# Designing a nanobody for a patch of hydrophobic side chains and exposed backbone

A surface with few charges gives a binder little chance to form salt bridges. The site considered here, on a carboxypeptidase regulatory-like domain-containing protein from Nocardia, offers mainly leucine, valine, proline, small residues and exposed backbone. A binder must fit the nonpolar groups while supplying hydrogen bonds to the polar atoms it covers.

The target sequence, possibly one domain of the protein: MRRTLFTASILTGLALTPGLAAAQGLGQVTIQVQASTLGTNFPVTGLTTTVTPCSGGKPVASATTGPKGTATALVGLGCYRVKATAVPAGCSLDGNPTTQVVALPGSSPRATYHVRCA

The starting nanobody (VHH): QVQLVESGGGVVQPGRSLRLSCAASGFTFSNYVTGWYRQAPGKQRELVASILNDGSGINYADSVKGRFTISRDNSKNTMYLQMNSLKPEDTAVYYCATAELGRSGPIVSFHWGQGTQVTVSS

Computed backbone of the complex, before any changes:
């Protein structure tokens, strides 16, 4: 027995084809969080979000933006509410703190936030 | 039995518009999240746009944002994709898809249509 086990290798692997890799994480996608200053679009570090199923309940993930004004959260397929729960000192959130997104197979939904900073 | 039937595909010149429709039957359409996927020759199927069962939560792939608009009419069990400013790279088979959400929010079923061809060339 030879090739069969190795093909299982790969891997699973094989070539990191998106379909094959996705099969292992079939029920998961990445939500992208993006935060920038209103009007000027400078990246905003330190904006914290929580990710909660649309049905409610406890958050299943949390993400805080880094130096590029971005963060990610890995979630299962489904409907989510992404809520901005904290902004950096000296800033205020512009608009609705809650963004609804749907995590479908092969998607990478994005929640975008704008802040005004002094 | 979930059935999804796409229509509205065709051959058009760059810069023109097409409107795709997806007729749904065999399930309670208003309880399902829907989306459009496409598969270009030699490429993997990719999500183009999605919309929650209540019309909220709309998301687009970066490559189509600003040009494509997804919508749905739950009273007609139909989802639409308005495709404006079409480019040759939009050439693909377009599939409508639908997903059932469970009570806590996870997807519990997922279905594709048969696809409709869109070709953008001069």
């Amino acid at each position: 027995m030879r090739r069969t086990l190795f093909t299982a290798s790969i891997l699973t692997g094989l070539a990191l084809t998106p379909g094959l890799a996705a099969a292992q994480g079939l029920g998961q996608v990445t939500i992208q969080v993006q935060a920038s200053t209103l009007g000027t679009n400078f990246p905003v570090t330190g904006l914290t979000t929580t990710v909660t199923p649309c049905s409610g309940g406890k958050p299943v993930a949390s993400a805080t933006t880094g130096p590029k004004g971005t963060a990610t959260a890995l979630v299962g397929l489904g409907c989510y509410r992404v809520k901005a729960t904290a902004v950096p000192a000296g800033c205020s959130l512009d608009g609705n703190p809650t963004t609804q997104v749907v995590a479908l197979p092969g998607s990478s939904p994005r929640a975008t936030y704008h802040v005004r900073c002094a | 039995q979930v059935q999804l039937v796409e229509s509205g595909g065709g051959v058009v010149q760059p810069g023109r518009s097409l409107r795709l429709s997806c007729a749904a039957s065999g399930f309670t359409f208003s309880n399902y999240v829907t989306g459009w996927y496409r598969q270009a020759p030699g490429k993997q199927r990719e999500l183009v746009a999605s919309i929650l069962n209540d019309g909220s939560g709309i998301n687009y792939a970066d490559s189509v944002k600003g040009r494509f608009t997804i919508s749905r009419d739950n009273s007609k069990n139909t989802m639409y994709l308005q495709m404006n400013s079409l480019k040759p790279e939009d050439t693909a088979v377009y599939y409508c898809a639908t997903a059932e959400l469970g009570r806590s929010g996870p997807i519990v079923s997922f279905h594709w249509g048969q696809g409709t061809q869109v070709t953008v060339s001069s």

Residues are numbered sequentially along each chain, without an antibody numbering scheme. All structures and binding effects described here are computed, and none is measured.

In the starting model, the binder's CDR3 loop lies along target Ser55, Leu77 to Cys79, Leu104 and Pro105. CDR1 and CDR2 meet around target Val102, while framework Asp62 forms a salt bridge with target Arg110. Each variant is built from the best design so far, and its edits carry forward only if it ranks higher.

1. Phe110→Asp replaces a CDR3 ring that rests against target Pro105. The variant ranks far lower than the starting design, and no reliable bound arrangement emerges. Aromatic rings pair well with proline, so the likely cost is losing that contact and bringing a charge to a nonpolar surface.

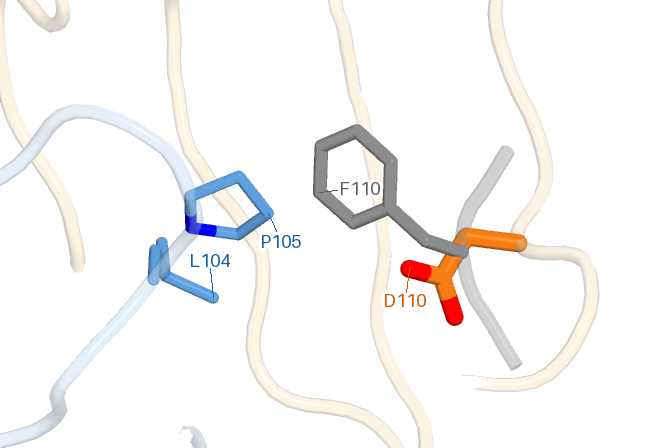
Phe110→Asp is overlaid on the earlier pose, with the old side chain gray, the new one orange, and target Leu104 and Pro105 blue. In every panel, a dashed line is a polar contact in that particular model; some don't hold up in repeat predictions, and the text doesn't count them.

2. Ile107→Thr alters a CDR3 residue that touches target Leu77, Gly78 and Leu104 and shares a backbone hydrogen bond with Leu77. The edit is predicted to be deleterious, and the binder's placement becomes uncertain. Threonine keeps the branched shape but probably offers too little hydrocarbon to the two leucines.

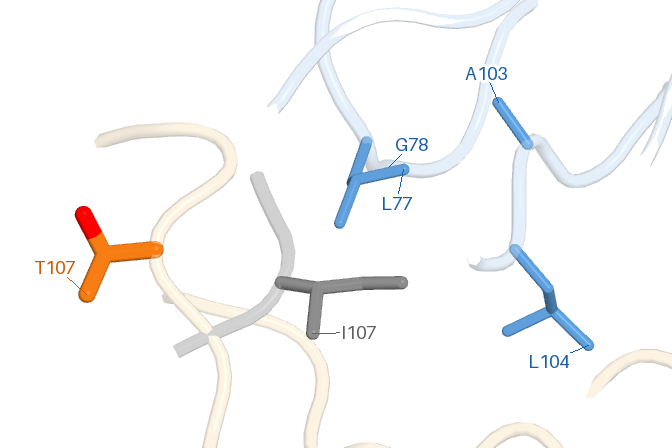
Ile107→Thr is overlaid on the earlier pose beside target Leu77, Gly78 and Leu104.

3. Gly57→Trp and Gly105→Val give side chains to two binder glycines. The first grazes target Gln100 and Val102, and the second bonds backbone to backbone with target Cys79. This variant ranks lower and has no dependable pose. Either edit could crowd the interface or strain a loop.

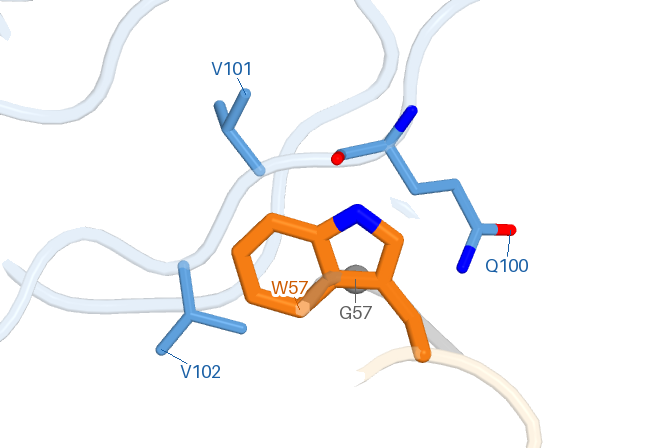
Gly57→Trp appears with target Gln100, Val101 and Val102.

4. Thr34→Asn changes a CDR1 residue that brushes target Leu104, while Glu100→Lys reverses a CDR3 charge with no lasting target contact. The pair ranks far higher and becomes the best design so far. The binder shifts and its Val33 loses contact with Leu104, yet Asn34 still only brushes that leucine and Lys100 finds no steady partner. The contacts do not explain the gain.

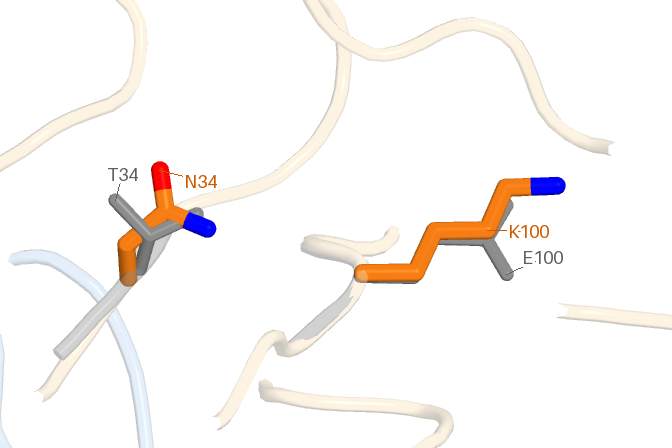
Thr34→Asn and Glu100→Lys are shown with the old binder overlaid on the new pose and no target residue close enough to draw.

5. Gly35→Val adds a branched side chain in CDR1, where glycine only skims target Leu104. The prediction is strongly deleterious, with no well-defined complex. This position may have no room for added bulk.

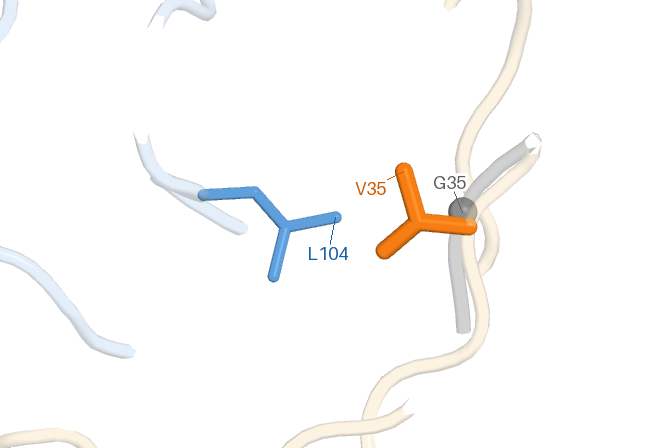
Gly35→Val is overlaid on the earlier pose near target Leu104.

6. Val33→Ser comes with Asn59→Glu. Binder Val33 sits against target Val102, while Asn59 touches target Pro109 and hydrogen-bonds to the backbone of Arg110. The variant ranks far lower and cannot be placed reliably. Serine gives up nonpolar surface and glutamate lacks asparagine's hydrogen-bond donor, so either could be responsible.

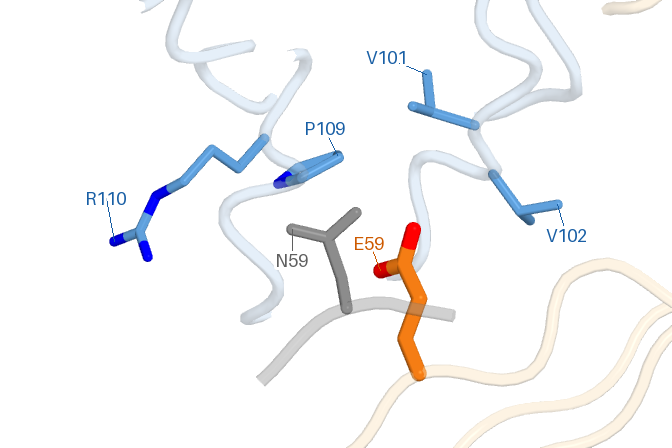
Asn59→Glu appears with target Val102, Pro109 and Arg110.

7. Leu52→Phe enlarges a CDR2 residue lying across target Cys79, Gln100 and Val102, and Phe110→Ser removes the ring beside target Pro105. Together they are predicted to be strongly deleterious, leaving the pose unresolved. Losing the ring is a plausible cause, as in variant 1, though crowding at binder position 52 may contribute.

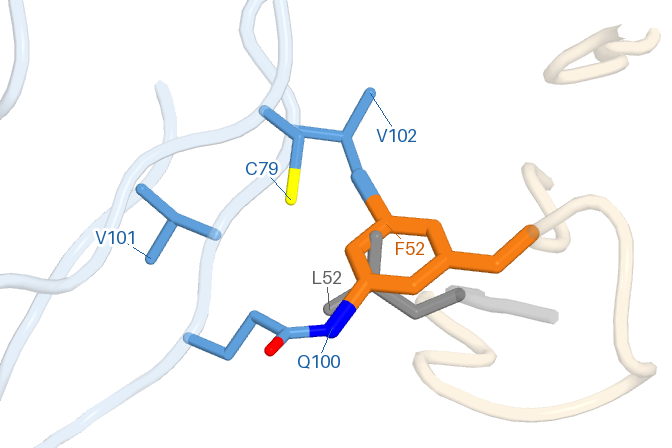
Leu52→Phe appears with target Cys79, Gln100 and Val102.

8. Gly105→Ser adds a small polar side chain where the binder's backbone bonds to that of target Cys79. It ranks higher, and Ser105 joins Asn34 and Lys100 in the best design so far. Serine keeps that bond, adds hydrogen bonds to the backbone of target Cys54 and Ser55, and nestles against both cysteines. The pose shifts, and binder Asn59 gains packing against target Arg110. The benefit probably comes from a compact hydroxyl satisfying exposed backbone groups.

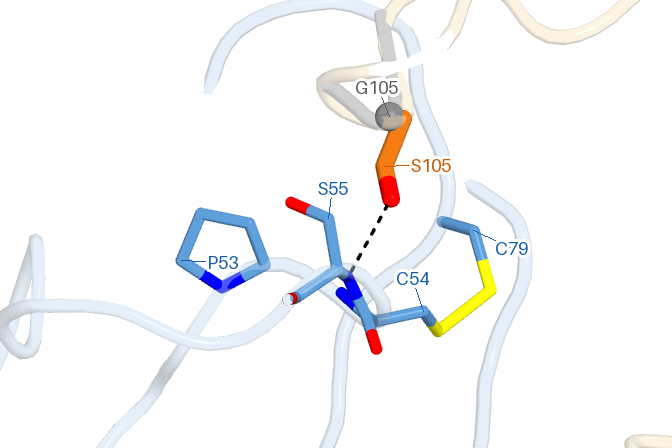
Gly105→Ser appears with target Cys54, Ser55 and Cys79.

9. Ile51→Leu moves a branch point in a CDR2 residue that has only marginal contact with target Val102. The variant ranks far lower. Leucine's contact is equally marginal, but the binder moves and its Asn59 stops packing against target Arg110. The effect may be indirect, through the way isoleucine supports CDR2.

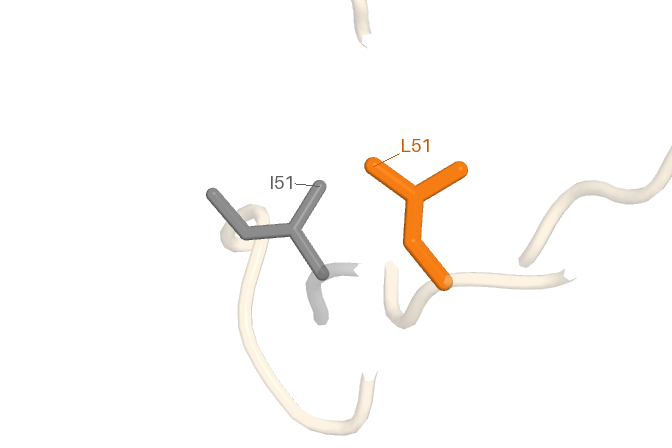
Ile51→Leu is shown with no target residue close enough to draw.

10. Gly57→Pro alters a residue grazing target Gln100, and Ser105→Gly removes the side chain that meets target Cys54, Ser55 and Cys79. The predicted effect is strongly deleterious. Pro57 has no steady contact, and Gly105 keeps only the backbone bond to Cys79. In the shifted pose, binder Leu52 leaves Cys79, and Asn59 loses both target Pro109 and its hydrogen bond to Arg110. Proline may distort CDR2, compounding the loss of the hydroxyl.

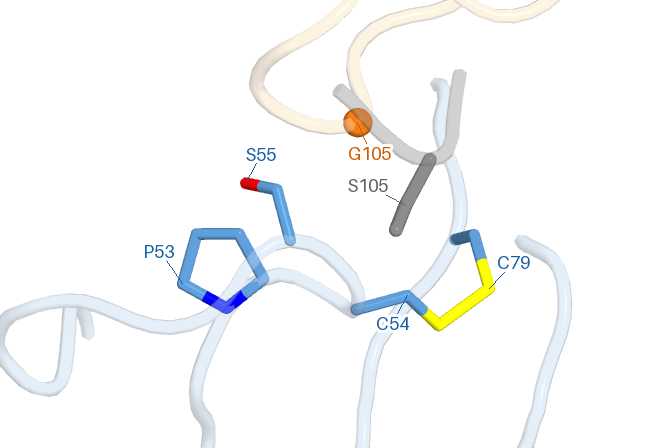
Ser105→Gly appears with target Cys54, Ser55 and Cys79.

11. Gly35→Tyr puts a ring where glycine skims target Leu104, while Ser105→Thr adds a methyl group to the residue bonded to target Cys54, Ser55 and Cys79. The combination ranks far lower, without a trustworthy pose. Crowding at binder position 35 would agree with variant 5, but threonine's share is unknown.

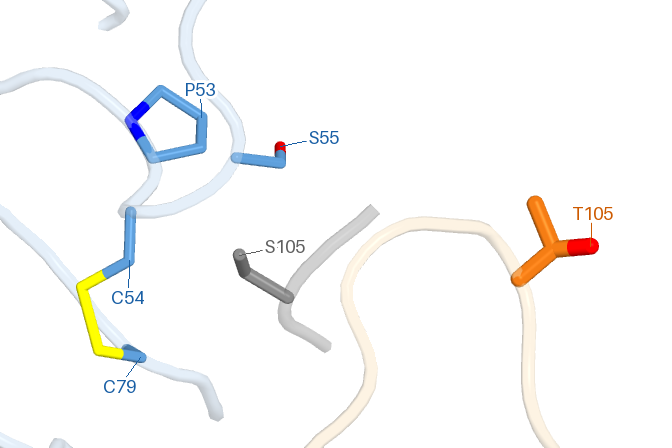
Ser105→Thr is overlaid on the earlier pose beside target Cys54, Ser55 and Cys79.

12. Ser50→Met and Asn59→Ile make CDR2 more hydrophobic. Ser50 lightly touches target Val102 and Leu104, while Asn59 lies against target Pro109 and Arg110 and bonds to the latter's backbone. The edits are predicted to be strongly deleterious, and the binding geometry is uncertain. Isoleucine's side chain cannot hydrogen-bond, and methionine may be too long for its space.

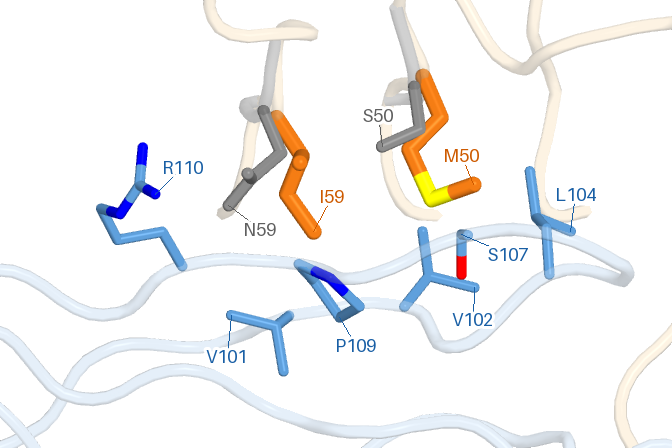
Ser50→Met and Asn59→Ile are overlaid on the earlier pose near target Val102, Leu104, Pro109 and Arg110.

13. Leu101→Tyr changes a CDR3 residue that covers target Gly78 and Cys79. It ranks far lower. Tyrosine keeps only Cys79, and the pose shifts. The backbone bond to target Ser55 passes from binder Ser104 to Arg103. Binder Ser105 gains contact with target Pro53 and a side-chain bond to the Cys79 backbone, but loses its bond to Ser55 and its backbone pairing with Cys79. The larger ring seems to push the loop into a poorer fit.

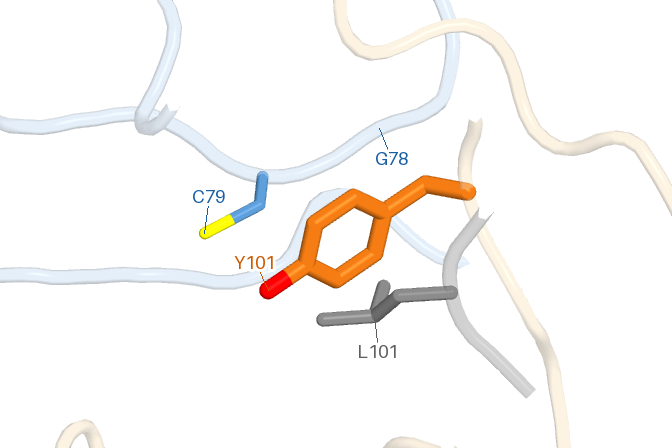
Leu101→Tyr appears with target Gly78 and Cys79.

14. Phe110→Met swaps the ring against target Pro105 for a flexible nonpolar chain. This edit is predicted to be strongly deleterious. Methionine still reaches the proline, but the binder shifts and its Asn59 loses packing against target Arg110. Hydrophobicity alone appears insufficient, suggesting that the ring's flat, rigid shape matters.

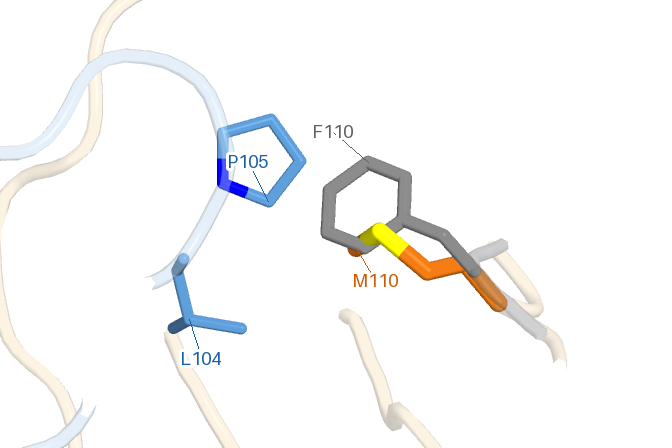
Phe110→Met appears with target Leu104 and Pro105.

15. Ser56→Gln lengthens a CDR2 residue that grazes target Gln100, and Ser105→Tyr replaces the serine bonded to target Cys54, Ser55 and Cys79. The variant ranks lower. Gln56 remains peripheral, while Tyr105 lies against all three residues and retains only the backbone bond to Cys79. The pose moves, and binder Asn59 loses packing against target Arg110. A ring can apparently fit here, but may not compensate for serine's hydrogen bonds.

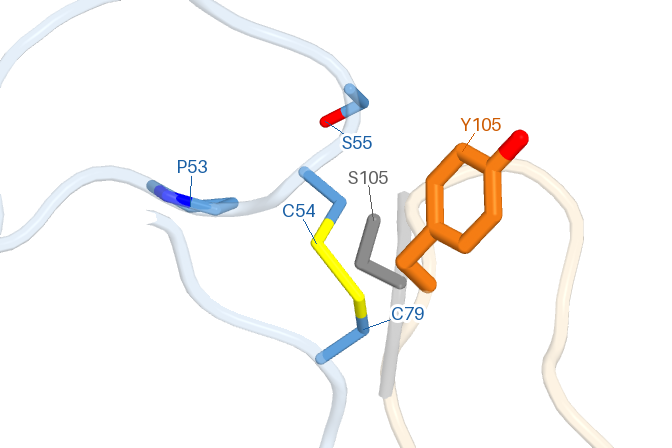
Ser105→Tyr appears with target Cys54, Ser55 and Cys79.

16. Asn59→Val and Phe110→Val replace the amide beside target Pro109 and Arg110 and the ring beside target Pro105. The pair ranks far lower and yields no convincing pose. Valine offers neither a polar group nor an aromatic face, so both edits plausibly contribute.

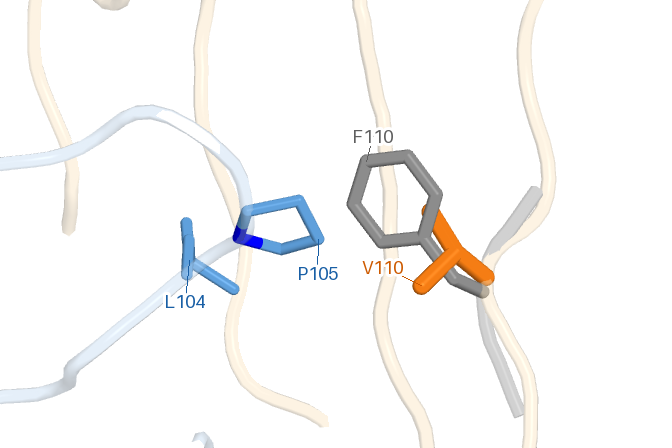
Phe110→Val is overlaid on the earlier pose near target Leu104 and Pro105.

17. Asn59→His and Ser105→Val change two side chains that bond to target backbone, the first at Arg110 and the second at Cys54 and Ser55. The prediction is strongly deleterious, with no secure placement of the binder. Valine lacks the hydroxyl, and histidine may not reproduce asparagine's geometry, but their effects cannot be separated.

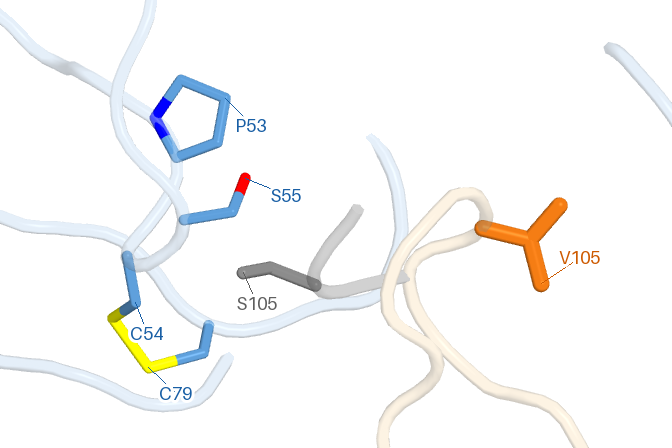
Ser105→Val is overlaid on the earlier pose beside target Cys54, Ser55 and Cys79.

18. Ile107→Gln puts an amide where isoleucine meets target Leu77, Gly78 and Leu104. The variant ranks far lower, and its bound position is unclear. Together with the threonine result, this suggests that the target's leucines favor a nonpolar partner.

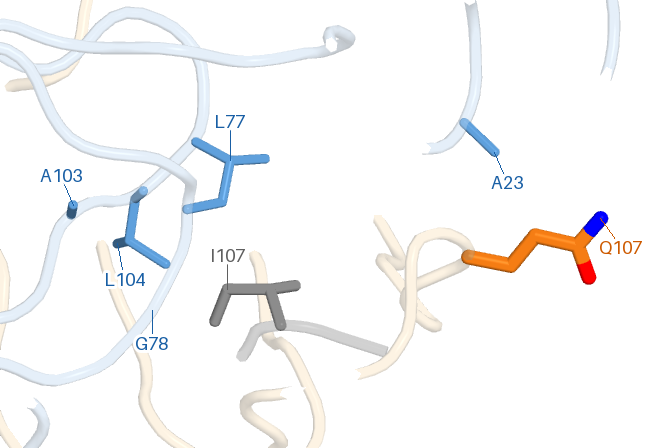
Ile107→Gln is overlaid on the earlier pose beside target Leu77, Gly78 and Leu104.

19. Asn34→Thr restores the starting residue at a position that brushes target Leu104. The edit is predicted to be deleterious. Threonine makes the same faint contact, while binder Asn59 loses packing against target Arg110. Asn34 therefore seems to help in this background, perhaps indirectly, though its own contacts do not show how.

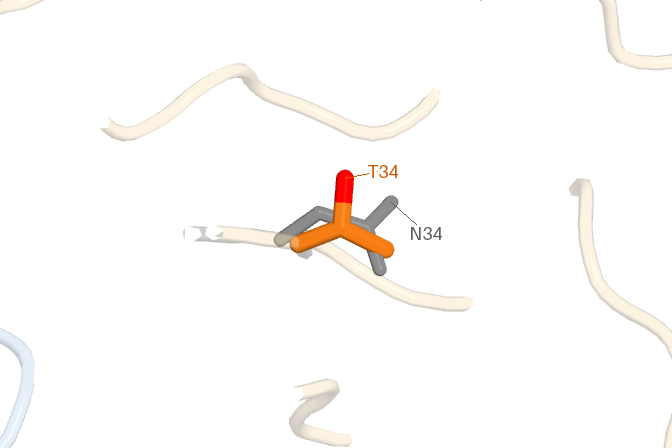
Asn34→Thr is shown with no target residue close enough to draw.

The best design overall is variant 8, carrying Thr34→Asn, Glu100→Lys and Gly105→Ser. It ranks far higher than the start, and its interface is predicted with moderate confidence.

Its sequence: QVQLVESGGGVVQPGRSLRLSCAASGFTFSNYVNGWYRQAPGKQRELVASILNDGSGINYADSVKGRFTISRDNSKNTMYLQMNSLKPEDTAVYYCATAKLGRSSPIVSFHWGQGTQVTVSS

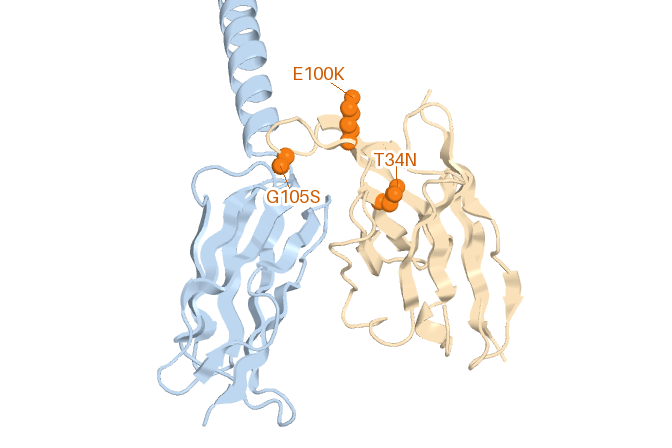
The final complex has the target in pale blue and the binder in pale orange, with side chains that differ from the start as orange spheres.

The predictions favor a binder with closely fitted nonpolar side chains: aromatic Phe110 against target Pro105, Ile107 against target Leu77 and Leu104, and Leu101 over target Gly78 and Cys79. Binder Val33 and Leu52 cover target Val102, though neither is edited alone. The framework adds modelled contacts that no variant tests: Tyr37 with target Pro105, Leu47 with target Leu104 and Ser107, and Asp62 with target Arg110.

At exposed target backbone, the predictions favor short polar side chains. Binder Ser105, bonded to target Cys54 and Ser55, is the clearest case. Binder Asn59 appears to do the same job at target Arg110, although that evidence comes from paired edits. Behind the main contacts, the models prefer binder Asn34, Gly35 and Ile51. Lys100 is retained, but its separate contribution is unknown.

The edits to avoid, by these predictions, are polar replacements at binder position 107, loss of the ring at 110, added bulk at 35 or 101, and loss of serine's hydrogen bonds at 105. Even swaps between nonpolar residues can rank far lower, so this site appears to demand a matching shape as much as matching chemistry.